The starting design was a 64-residue minibinder modelled against outer dynein arm-docking complex subunit 4 (isoform X2) from bees, Anthophila.

Target sequence: MTNHRKSISQIKHLASIEKKLLVNEAMVHVKNENYYKALGLYNKALDLEPNDNNALIARSKCHLLLGEPQKALQDAENALQFKMKNVSMANAVYCKAEALYYLNNFEMSLVYYYRGMRIRPEYGQFRLGVQKAKNAIQNILRKN

Starting binder: LRELYRELVRQMRDSGGDDADEDLEILAPLFPFLSDLASRSGSASRDERAESILRRFFRILRRR

Here is the predicted structure of the unmutated complex.
């Protein structure tokens, strides 16, 4: 009698391969500005690997581009629950700060722009974010 | 506002976390920014709002 079962390790490996293919296809659609199609592919990839930090960050960026900052915030926060390299961490922090800015939470956005500057001080997008969040706070204080 | 800032810094240092110095580096530029905005107005309402914002920054940093 032949018992032909895939091991847990083999199933995980196959899912990792399928996830990579889905992510690569999603990236092509992002480049072509087909953000809703890219989201569908990122959703499938994250069903296979829910803790894929780079897929979460990429989906967060898609949500920002589609004007969906609440969903972008959720994806960035989920990514930040996992260990990652500094470049990926800075990307997740940036997505969180951007989402907070467009949700009009300028104080929290400013904190996360500064946290991003601590991770990658050479990345100018954090300095630009600091300035726009400060401007938004200044405008609120001036109106009263 | 300065009295509030000093108290918040003291509380952050007393909590004793290894992250306290990093969080204080984030707070350091925020206080003069808010202090300048509050003092220019001379309005008690702006002072209270600046203090509320400063407390919010402290709360955000303490969670992290």
């Amino acid at each position: 009698m032949t018992n032909h079962r895939k091991s847990i390790s083999q199933i995980k490996h196959l899912a990792s391969i399928e996830k990579k293919l889905l992510v690569n296809e999603a990236m092509v659609h992002v480049k072509n500005e087909n953000y809703y199609k890219a989201l569908g592919l990122y959703n499938k990839a994250l069903d296979l690997e829910p803790n894929d930090n780079n897929a979460l960050i990429a989906r967060s960026k898609c949500h920002l581009l589609l004007g969906e900052p609440q969903k972008a915030l959720q994806d960035a926060e989920n990514a930040l629950q996992f260990k990652m390299k500094n470049v990926s961490m800075a990307n997740a922090v940036y997505c969180k700060a951007e989402a907070l800015y467009y949700l009009n939470n300028f104080e929290m956005s400013l904190v996360y722009y500064y946290r991003g500057m601590r991770i990658r001080p050479e990345y100018g997008q954090f300095r630009l974010g600091v300035q726009k969040a400060k401007n938004a706070i200044q405008n609120i204080l001036r109106k009263n | 506002l300065r009295e509030l800032y000093r108290e918040l810094v003291r509380q952050m240092r007393d909590s004793g976390g290894d992250d306290a110095d990093e969080d204080l580096e984030i707070l350091a530029p925020l206080f003069p920014f808010l202090s300048d905005l509050a003092s220019r107005s001379g309005s008690a309402s702006r002072d209270e709002r600046a203090e509320s914002i400063l407390r919010r920054f402290f709360r955000i940093l303490r969670r992290r």

The binder's second and third helices lay across a largely helical target surface. In helix 2, Ile26, Pro29 and Leu30 rested on target Tyr114, while Phe33 and Leu37 met the stretch from target Lys134 to Leu141. Binder Glu22 and Glu25 formed salt bridges with target Arg118. In helix 3, Phe57 and Ile60 lay against target Glu107 and Val111, and Arg46 and Arg49 hydrogen-bonded to the backbone near the target's C-terminus.

All structures and binding effects described here were inferred by computation, not observed. Each variant carried two swaps in the binder and was compared with the reference, the best design up to that point. Residues numbered above 64 always belong to the target.

## Variant 1: positions 23 and 56

Asp23→Met/Arg56→Glu replaced an aspartate that grazed target Arg115 and an arginine resting on target Glu107. Predicted binding fell relative to the reference, and no reliable pose emerged. Placing a carboxylate beside Glu107 may have caused repulsion.

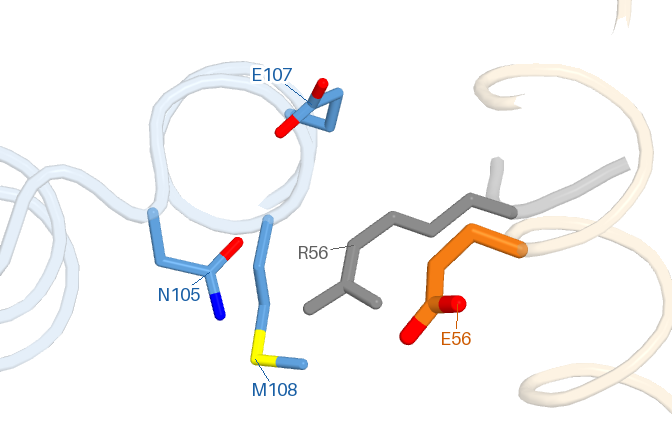
Arg56→Glu overlaid on the earlier pose near target Glu107, with the old side chain gray, the new one orange and target residues blue. In every panel, a dashed line is a polar contact in that particular model; the text follows the consensus of the predictions, so the two can differ.

## Variant 2: positions 45 and 46

In Ser45→Arg/Arg46→Lys, the serine had no stable contact, while the arginine lay against target Leu141 and Arg142 and hydrogen-bonded to their backbone. The calculations placed this variant above the reference, and both swaps were kept. Lys46 preserved those hydrogen bonds and now rested on Asn144, whereas Arg45 found no steady partner. These small changes did not clearly explain the gain.

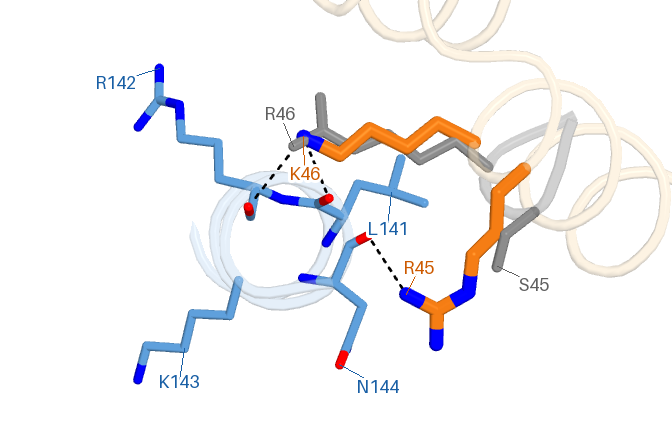
Ser45→Arg/Arg46→Lys beside target Leu141, Arg142, Lys143 and Asn144.

## Variant 3: positions 33 and 53

Phe33→Leu/Ile53→Ser changed a ring nestled against target Lys134, Ile137 and Gln138, and an isoleucine touching Leu141. In simulations, the variant bound far less favorably than the reference and could not be placed reliably. Leucine may have covered too little of the surface that the ring had occupied.

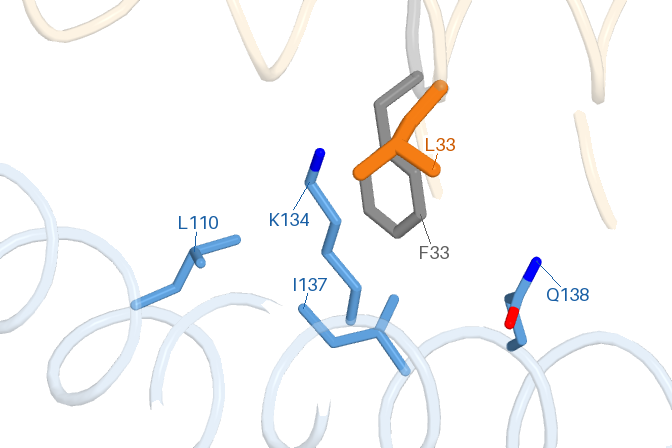
Phe33→Leu overlaid on the earlier pose near target Lys134, Ile137 and Gln138.

## Variant 4: positions 30 and 57

Leu30→Trp/Phe57→Arg altered two residues that shared target Leu110, with the leucine also touching Tyr114 and the phenylalanine Glu107 and Val111. The pair was a heavy loser for predicted binding, leaving the pose uncertain. Extra bulk and a charge were probably both hard to accommodate on this nonpolar patch.

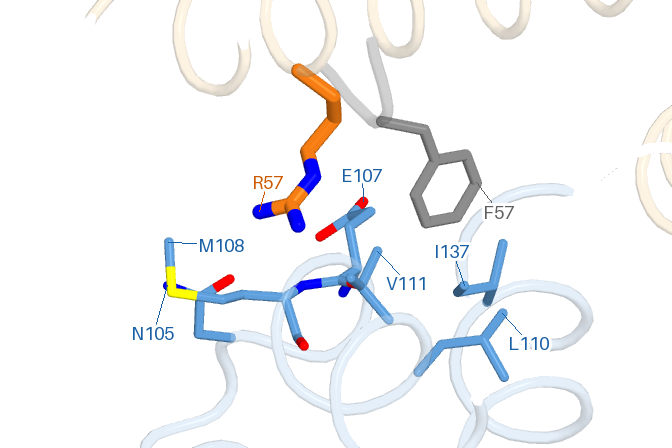
Phe57→Arg overlaid on the earlier pose near target Glu107, Leu110 and Val111.

## Variant 5: positions 26 and 49

In Ile26→Tyr/Arg49→Thr, the isoleucine had contacted target Tyr114, Arg115 and Arg118. The arginine had bonded to the Ile140 backbone and touched Leu141 and Asn144. The variant was predicted to perform far worse than the reference, with no dependable pose. Tyrosine may have crowded its site, and threonine was probably too short to reach the target backbone.

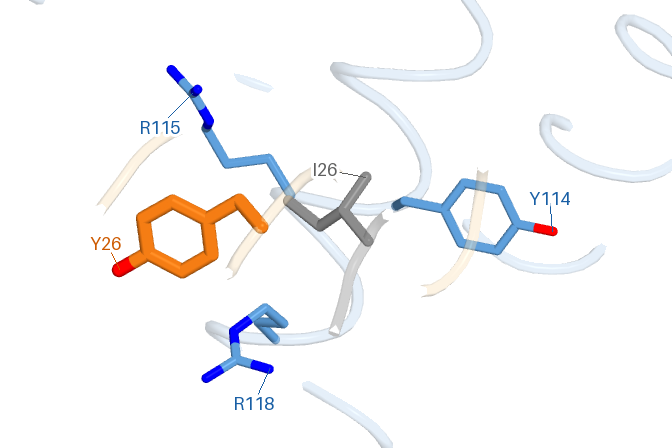
Ile26→Tyr beside target Tyr114, Arg115 and Arg118.

## Variant 6: positions 40 and 53

Arg40→Glu/Ile53→Ser replaced an arginine close to the like-charged target Arg142, along with the isoleucine on Leu141. Computed binding rose, and this variant became the reference. Glu40 formed a salt bridge with Arg142 and Ser53 hydrogen-bonded to Glu107, although binder Leu37 lost contact with Leu141. Turning repulsion into attraction plausibly helped. Since serine was tolerated here, Phe33→Leu became the likelier cause of the loss in variant 3.

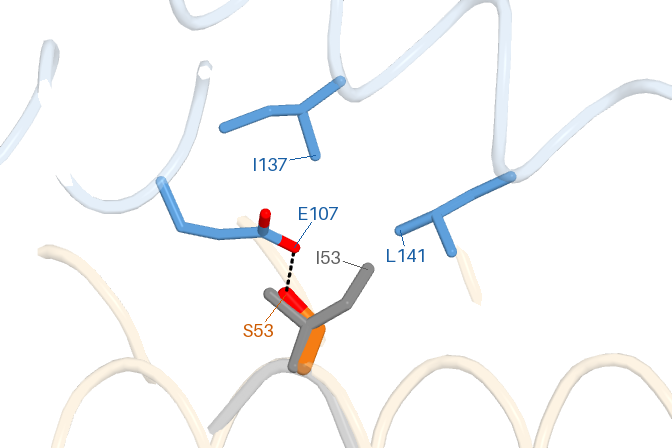
Ile53→Ser among target Glu107, Ile137 and Leu141.

## Variant 7: positions 30 and 61

Leu30→Tyr/Leu61→Phe put rings in place of leucines touching target Leu110 and Val111, respectively. Modelling ranked the variant far below the reference and gave no trustworthy pose. As in variant 4, an aromatic residue at position 30 may have been too large.

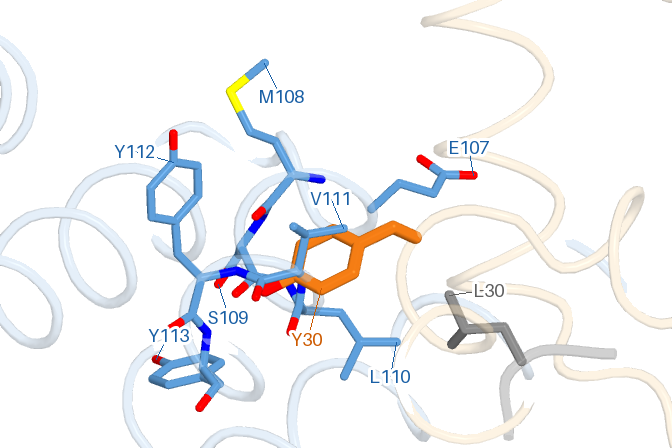
Leu30→Tyr overlaid on the earlier pose near target Leu110 and Val111.

## Variant 8: positions 22 and 33

Glu22→Asp/Phe33→His shortened a salt-bridge partner of target Arg118 and changed the ring against Lys134, Ile137 and Gln138. The simulated variant bound much less favorably than the reference, and its position was unresolved. The smaller, more polar histidine probably suited Ile137 poorly, though the aspartate may also have contributed.

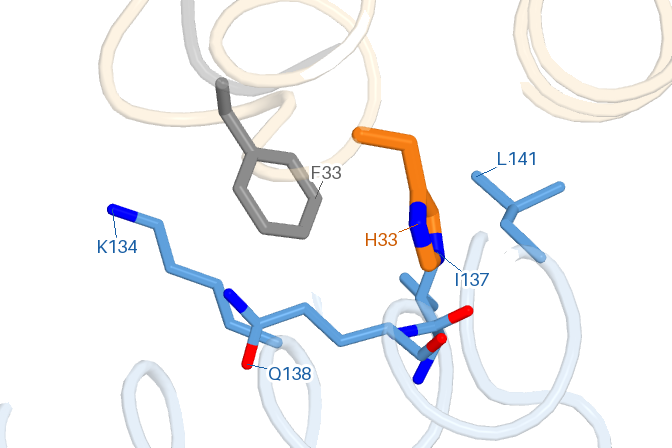
Phe33→His overlaid on the earlier pose near target Lys134, Ile137 and Gln138.

## Variant 9: positions 23 and 56

Asp23→Trp/Arg56→His changed residues that by now formed salt bridges with target Arg115 and Glu107, respectively. This was a major setback for predicted binding, and no convincing pose remained. Neither tryptophan nor a mostly neutral histidine would be expected to replace those charge pairs.

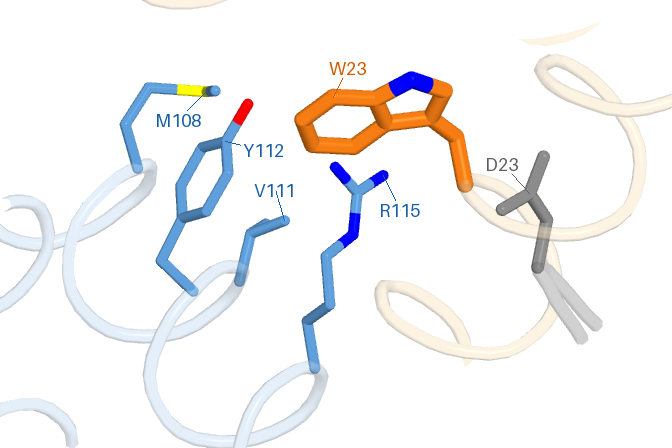
Asp23→Trp near target Val111, Tyr112 and Arg115.

## Variant 10: positions 18 and 63

Asp18→Pro/Arg63→Lys involved a loop residue and one at the end of helix 3, neither in steady contact with the target. The variant outperformed the reference in the calculations and replaced it. The new residues made no lasting contact either, so the interface did not explain the gain. Proline may have stiffened the loop.

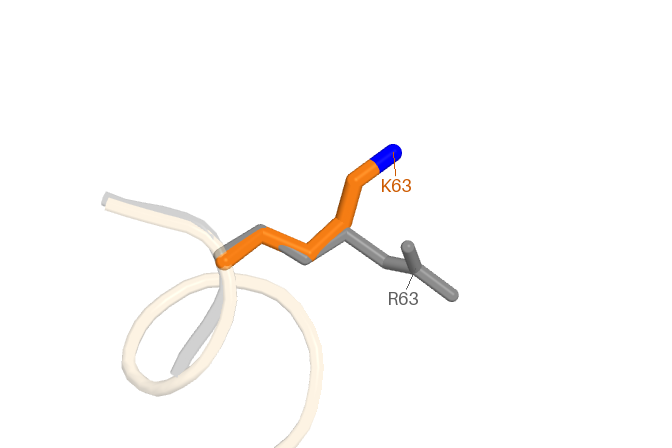
Arg63→Lys, with no target residue near enough to be drawn.

## Variant 11: positions 22 and 64

Glu22→Asp/Arg64→Tyr altered the glutamate paired with target Arg118 and the terminal arginine near target Arg115. Predicted binding dropped sharply, with no reliable pose. Relieving a like-charge approach was evidently not enough. Aspartate, also present in variant 8, may have been unhelpful because it favors helices less than glutamate does.

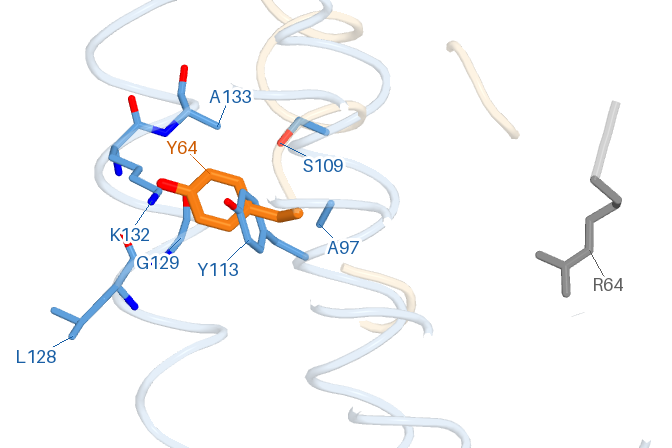
Arg64→Tyr overlaid on the earlier pose near target Tyr113, Leu128 and Lys132.

## Variant 12: positions 26 and 57

Ile26→Val/Phe57→Val trimmed the side chains lying on target Tyr114, Arg115 and Arg118 and on Glu107, Leu110 and Val111. The computed ranking put the variant well below the reference, without a settled pose. The valines kept the hydrophobic character but probably left gaps.

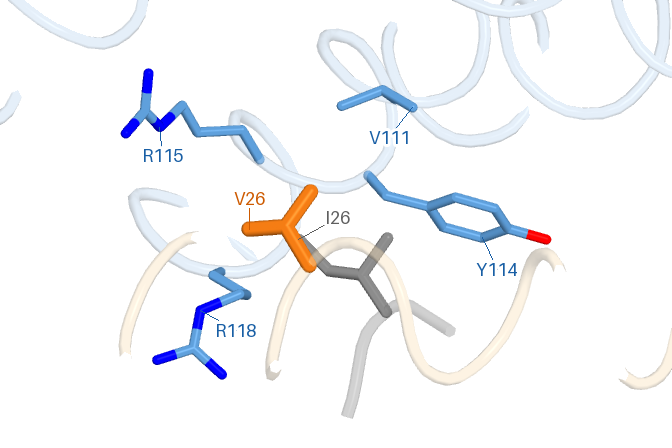
Ile26→Val near target Val111, Tyr114, Arg115 and Arg118.

## Variant 13: positions 29 and 47

Pro29→Lys/Asp47→Leu replaced a helix 2 proline resting on target Tyr114 and a helix 3 aspartate with no stable contact. In simulations, the variant bound far more favorably than the reference, and both swaps were carried forward. Lys29 still lay on Tyr114, and Leu47 had no steady target partner. The backbone of binder Leu61 gained a hydrogen bond to Arg115, while Ile26 lost its contacts with Arg115 and Arg118. Both new residues favor helices more than the old ones, which may have steadied the binder.

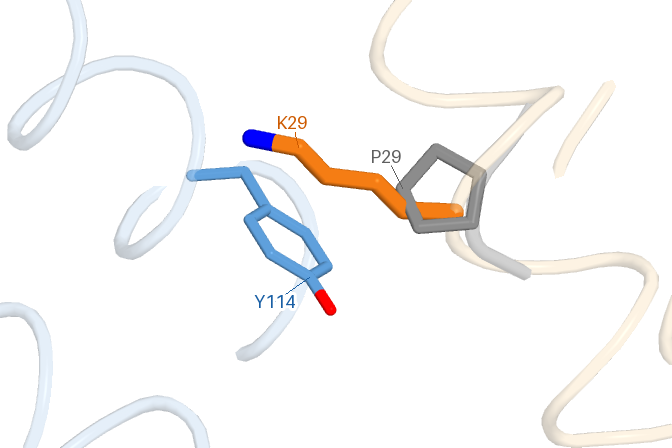
Pro29→Lys beside target Tyr114.

## Variant 14: positions 23 and 57

Asp23→Val/Phe57→Tyr removed the partner of target Arg115 and added a hydroxyl to the ring on Glu107, Leu110 and Val111. The pair proved very costly for predicted binding, and the pose became uncertain. Either the lost salt bridge or a polar group in a snug site could have been responsible.

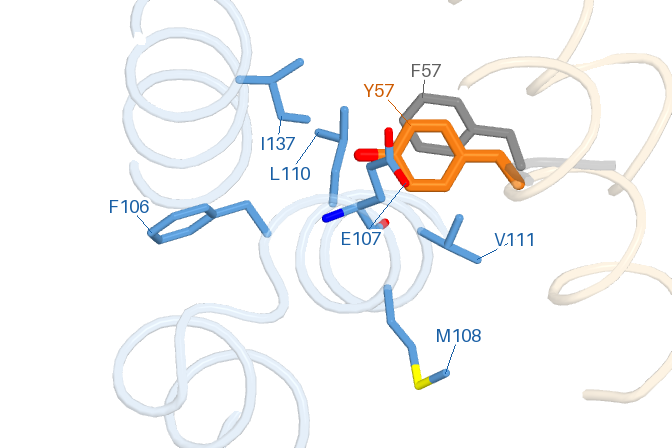
Phe57→Tyr overlaid on the earlier pose near target Glu107, Leu110 and Val111.

## Variant 15: positions 29 and 64

Lys29→Pro/Arg64→Pro changed the lysine on target Tyr114 and the arginine lying against Arg115. The modelled variant performed far worse than the reference. Pro29 only brushed Tyr114, Pro64 had no steady contact, and the hydrogen bond from the Leu61 backbone to Arg115 disappeared. This was consistent with lysine having helped in variant 13, although the second proline prevented a clean test.

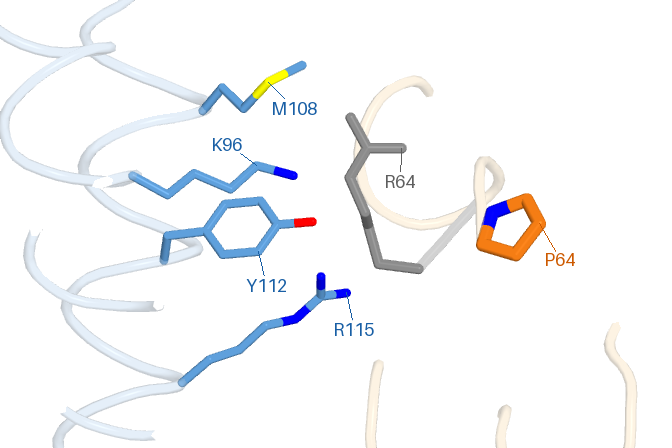
Arg64→Pro near target Lys96, Tyr112 and Arg115.

## Variant 16: positions 60 and 61

In Ile60→Thr/Leu61→Ser, both original residues had touched target Val111. Ile60 had also met Glu107 and Met108, and the Leu61 backbone had bonded to Arg115. Computed binding fell steeply, and no dependable pose was found. Small polar side chains probably left Val111 and Met108 poorly covered.

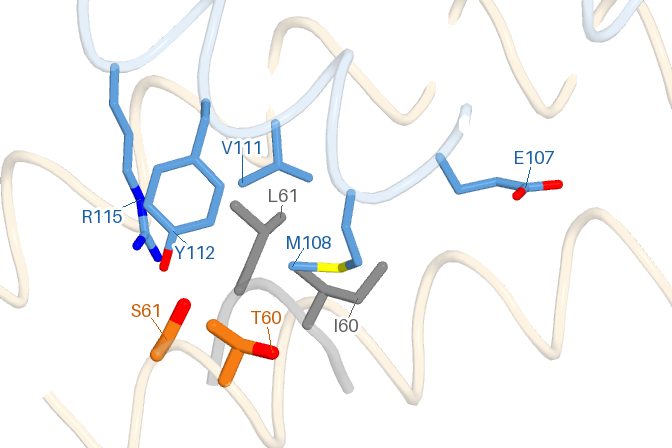
Ile60→Thr/Leu61→Ser near target Met108, Val111 and Arg115.

## Variant 17: positions 25 and 61

Glu25→Asp/Leu61→Gln shortened a salt-bridge partner of target Arg118 and replaced the leucine on Val111. The calculations placed the variant far below the reference and left its orientation in doubt. Aspartate may have fallen short of Arg118, and glutamine was probably a poor match for nonpolar Val111.

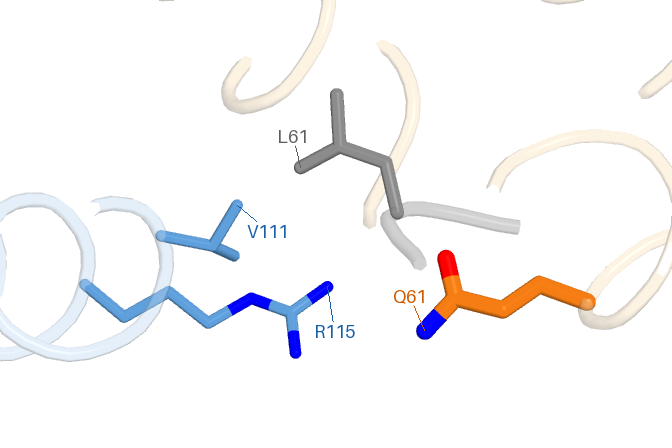
Leu61→Gln overlaid on the earlier pose near target Val111 and Arg115.

## Variant 18: positions 26 and 57

Ile26→Glu/Phe57→Trp changed the isoleucine on target Tyr114 and the ring on Glu107, Leu110 and Val111. Simulated binding was much less favorable than for the reference, with no credible pose. A charge beside Tyr114 or an oversized ring at position 57 may have disrupted the packing.

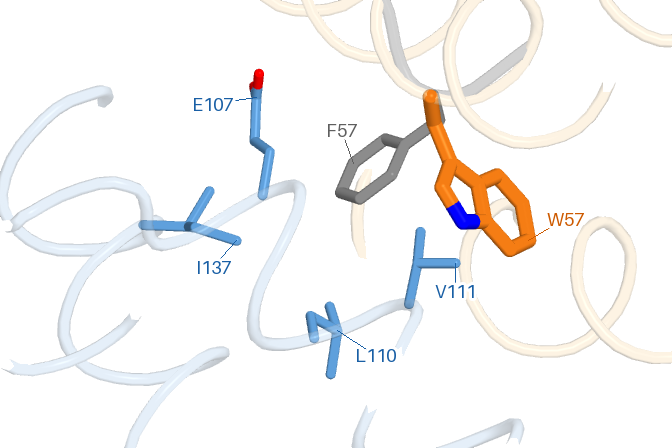
Phe57→Trp overlaid on the earlier pose near target Glu107, Leu110 and Val111.

## Variant 19: positions 22 and 46

Glu22→Ala/Lys46→Val replaced a glutamate salt-bridged to target Arg118 and a lysine now resting on Arg142. The pair was a winner for predicted binding and was retained. Ala22 still touched Arg118, while Val46 only grazed Leu141. Elsewhere in the binder, Ile26 regained contact with Arg115, Arg45 bonded to the Lys143 backbone, and Arg49 lost its bond to Ile140. The Glu22 salt bridge was therefore dispensable in this setting, perhaps because Glu25 still paired with Arg118.

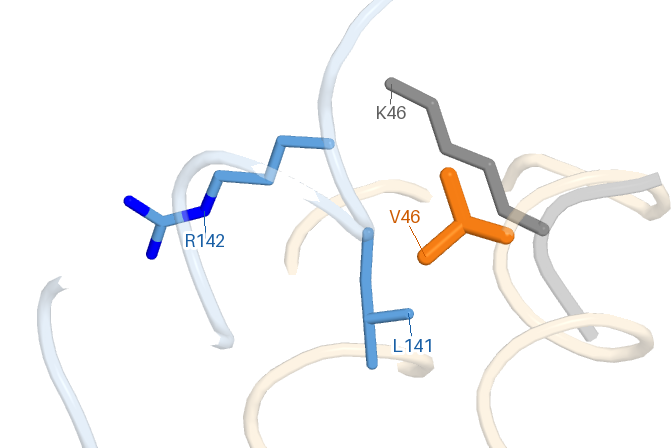
Lys46→Val beside target Leu141 and Arg142.

## Final design and target preferences

Variant 19 was the best overall, with a confidently modelled interface and far better predicted binding than the starting design. It carried Asp18→Pro/Glu22→Ala/Pro29→Lys/Arg40→Glu/Ser45→Arg/Arg46→Val/Asp47→Leu/Ile53→Ser/Arg63→Lys.

Final binder: LRELYRELVRQMRDSGGPDADADLEILAKLFPFLSDLASESGSARVLERAESSLRRFFRILRKR

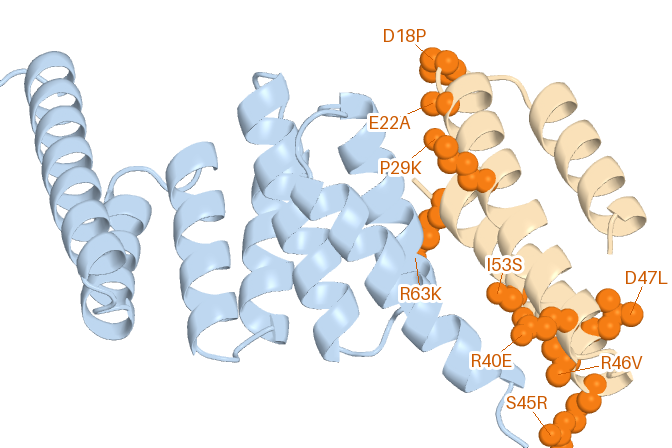
The whole final complex, with the target pale blue, the binder pale orange and side chains that differ from the start as orange spheres.

Because swaps came in pairs, individual preferences remained inferences. The predictions favored a closely fitted hydrophobic center on the binder: Ile26 and Leu30 on target Tyr114, Phe33 on Ile137, Phe57 on Leu110 and Val111, and Ile60 and Leu61 over Val111. Every variant that altered one of these ranked far lower, whether the replacement was larger, smaller or more polar.

Around this center, the predictions favored complementary charges, with binder Asp23, Glu25 and Glu40 facing target Arg115, Arg118 and Arg142, and binder Arg56 facing Glu107. Ser53 offered Glu107 a hydrogen bond, and the long arginines at positions 45 and 49 reached the target's C-terminal backbone. Positions 22 and 46 accepted small nonpolar residues, and the largest gain came with helix-favoring residues at 29 and 47. The models argued against reshaping the hydrophobic center, placing like charges opposite Glu107 or Arg142, shortening glutamate to aspartate near Arg118, and putting proline at position 29.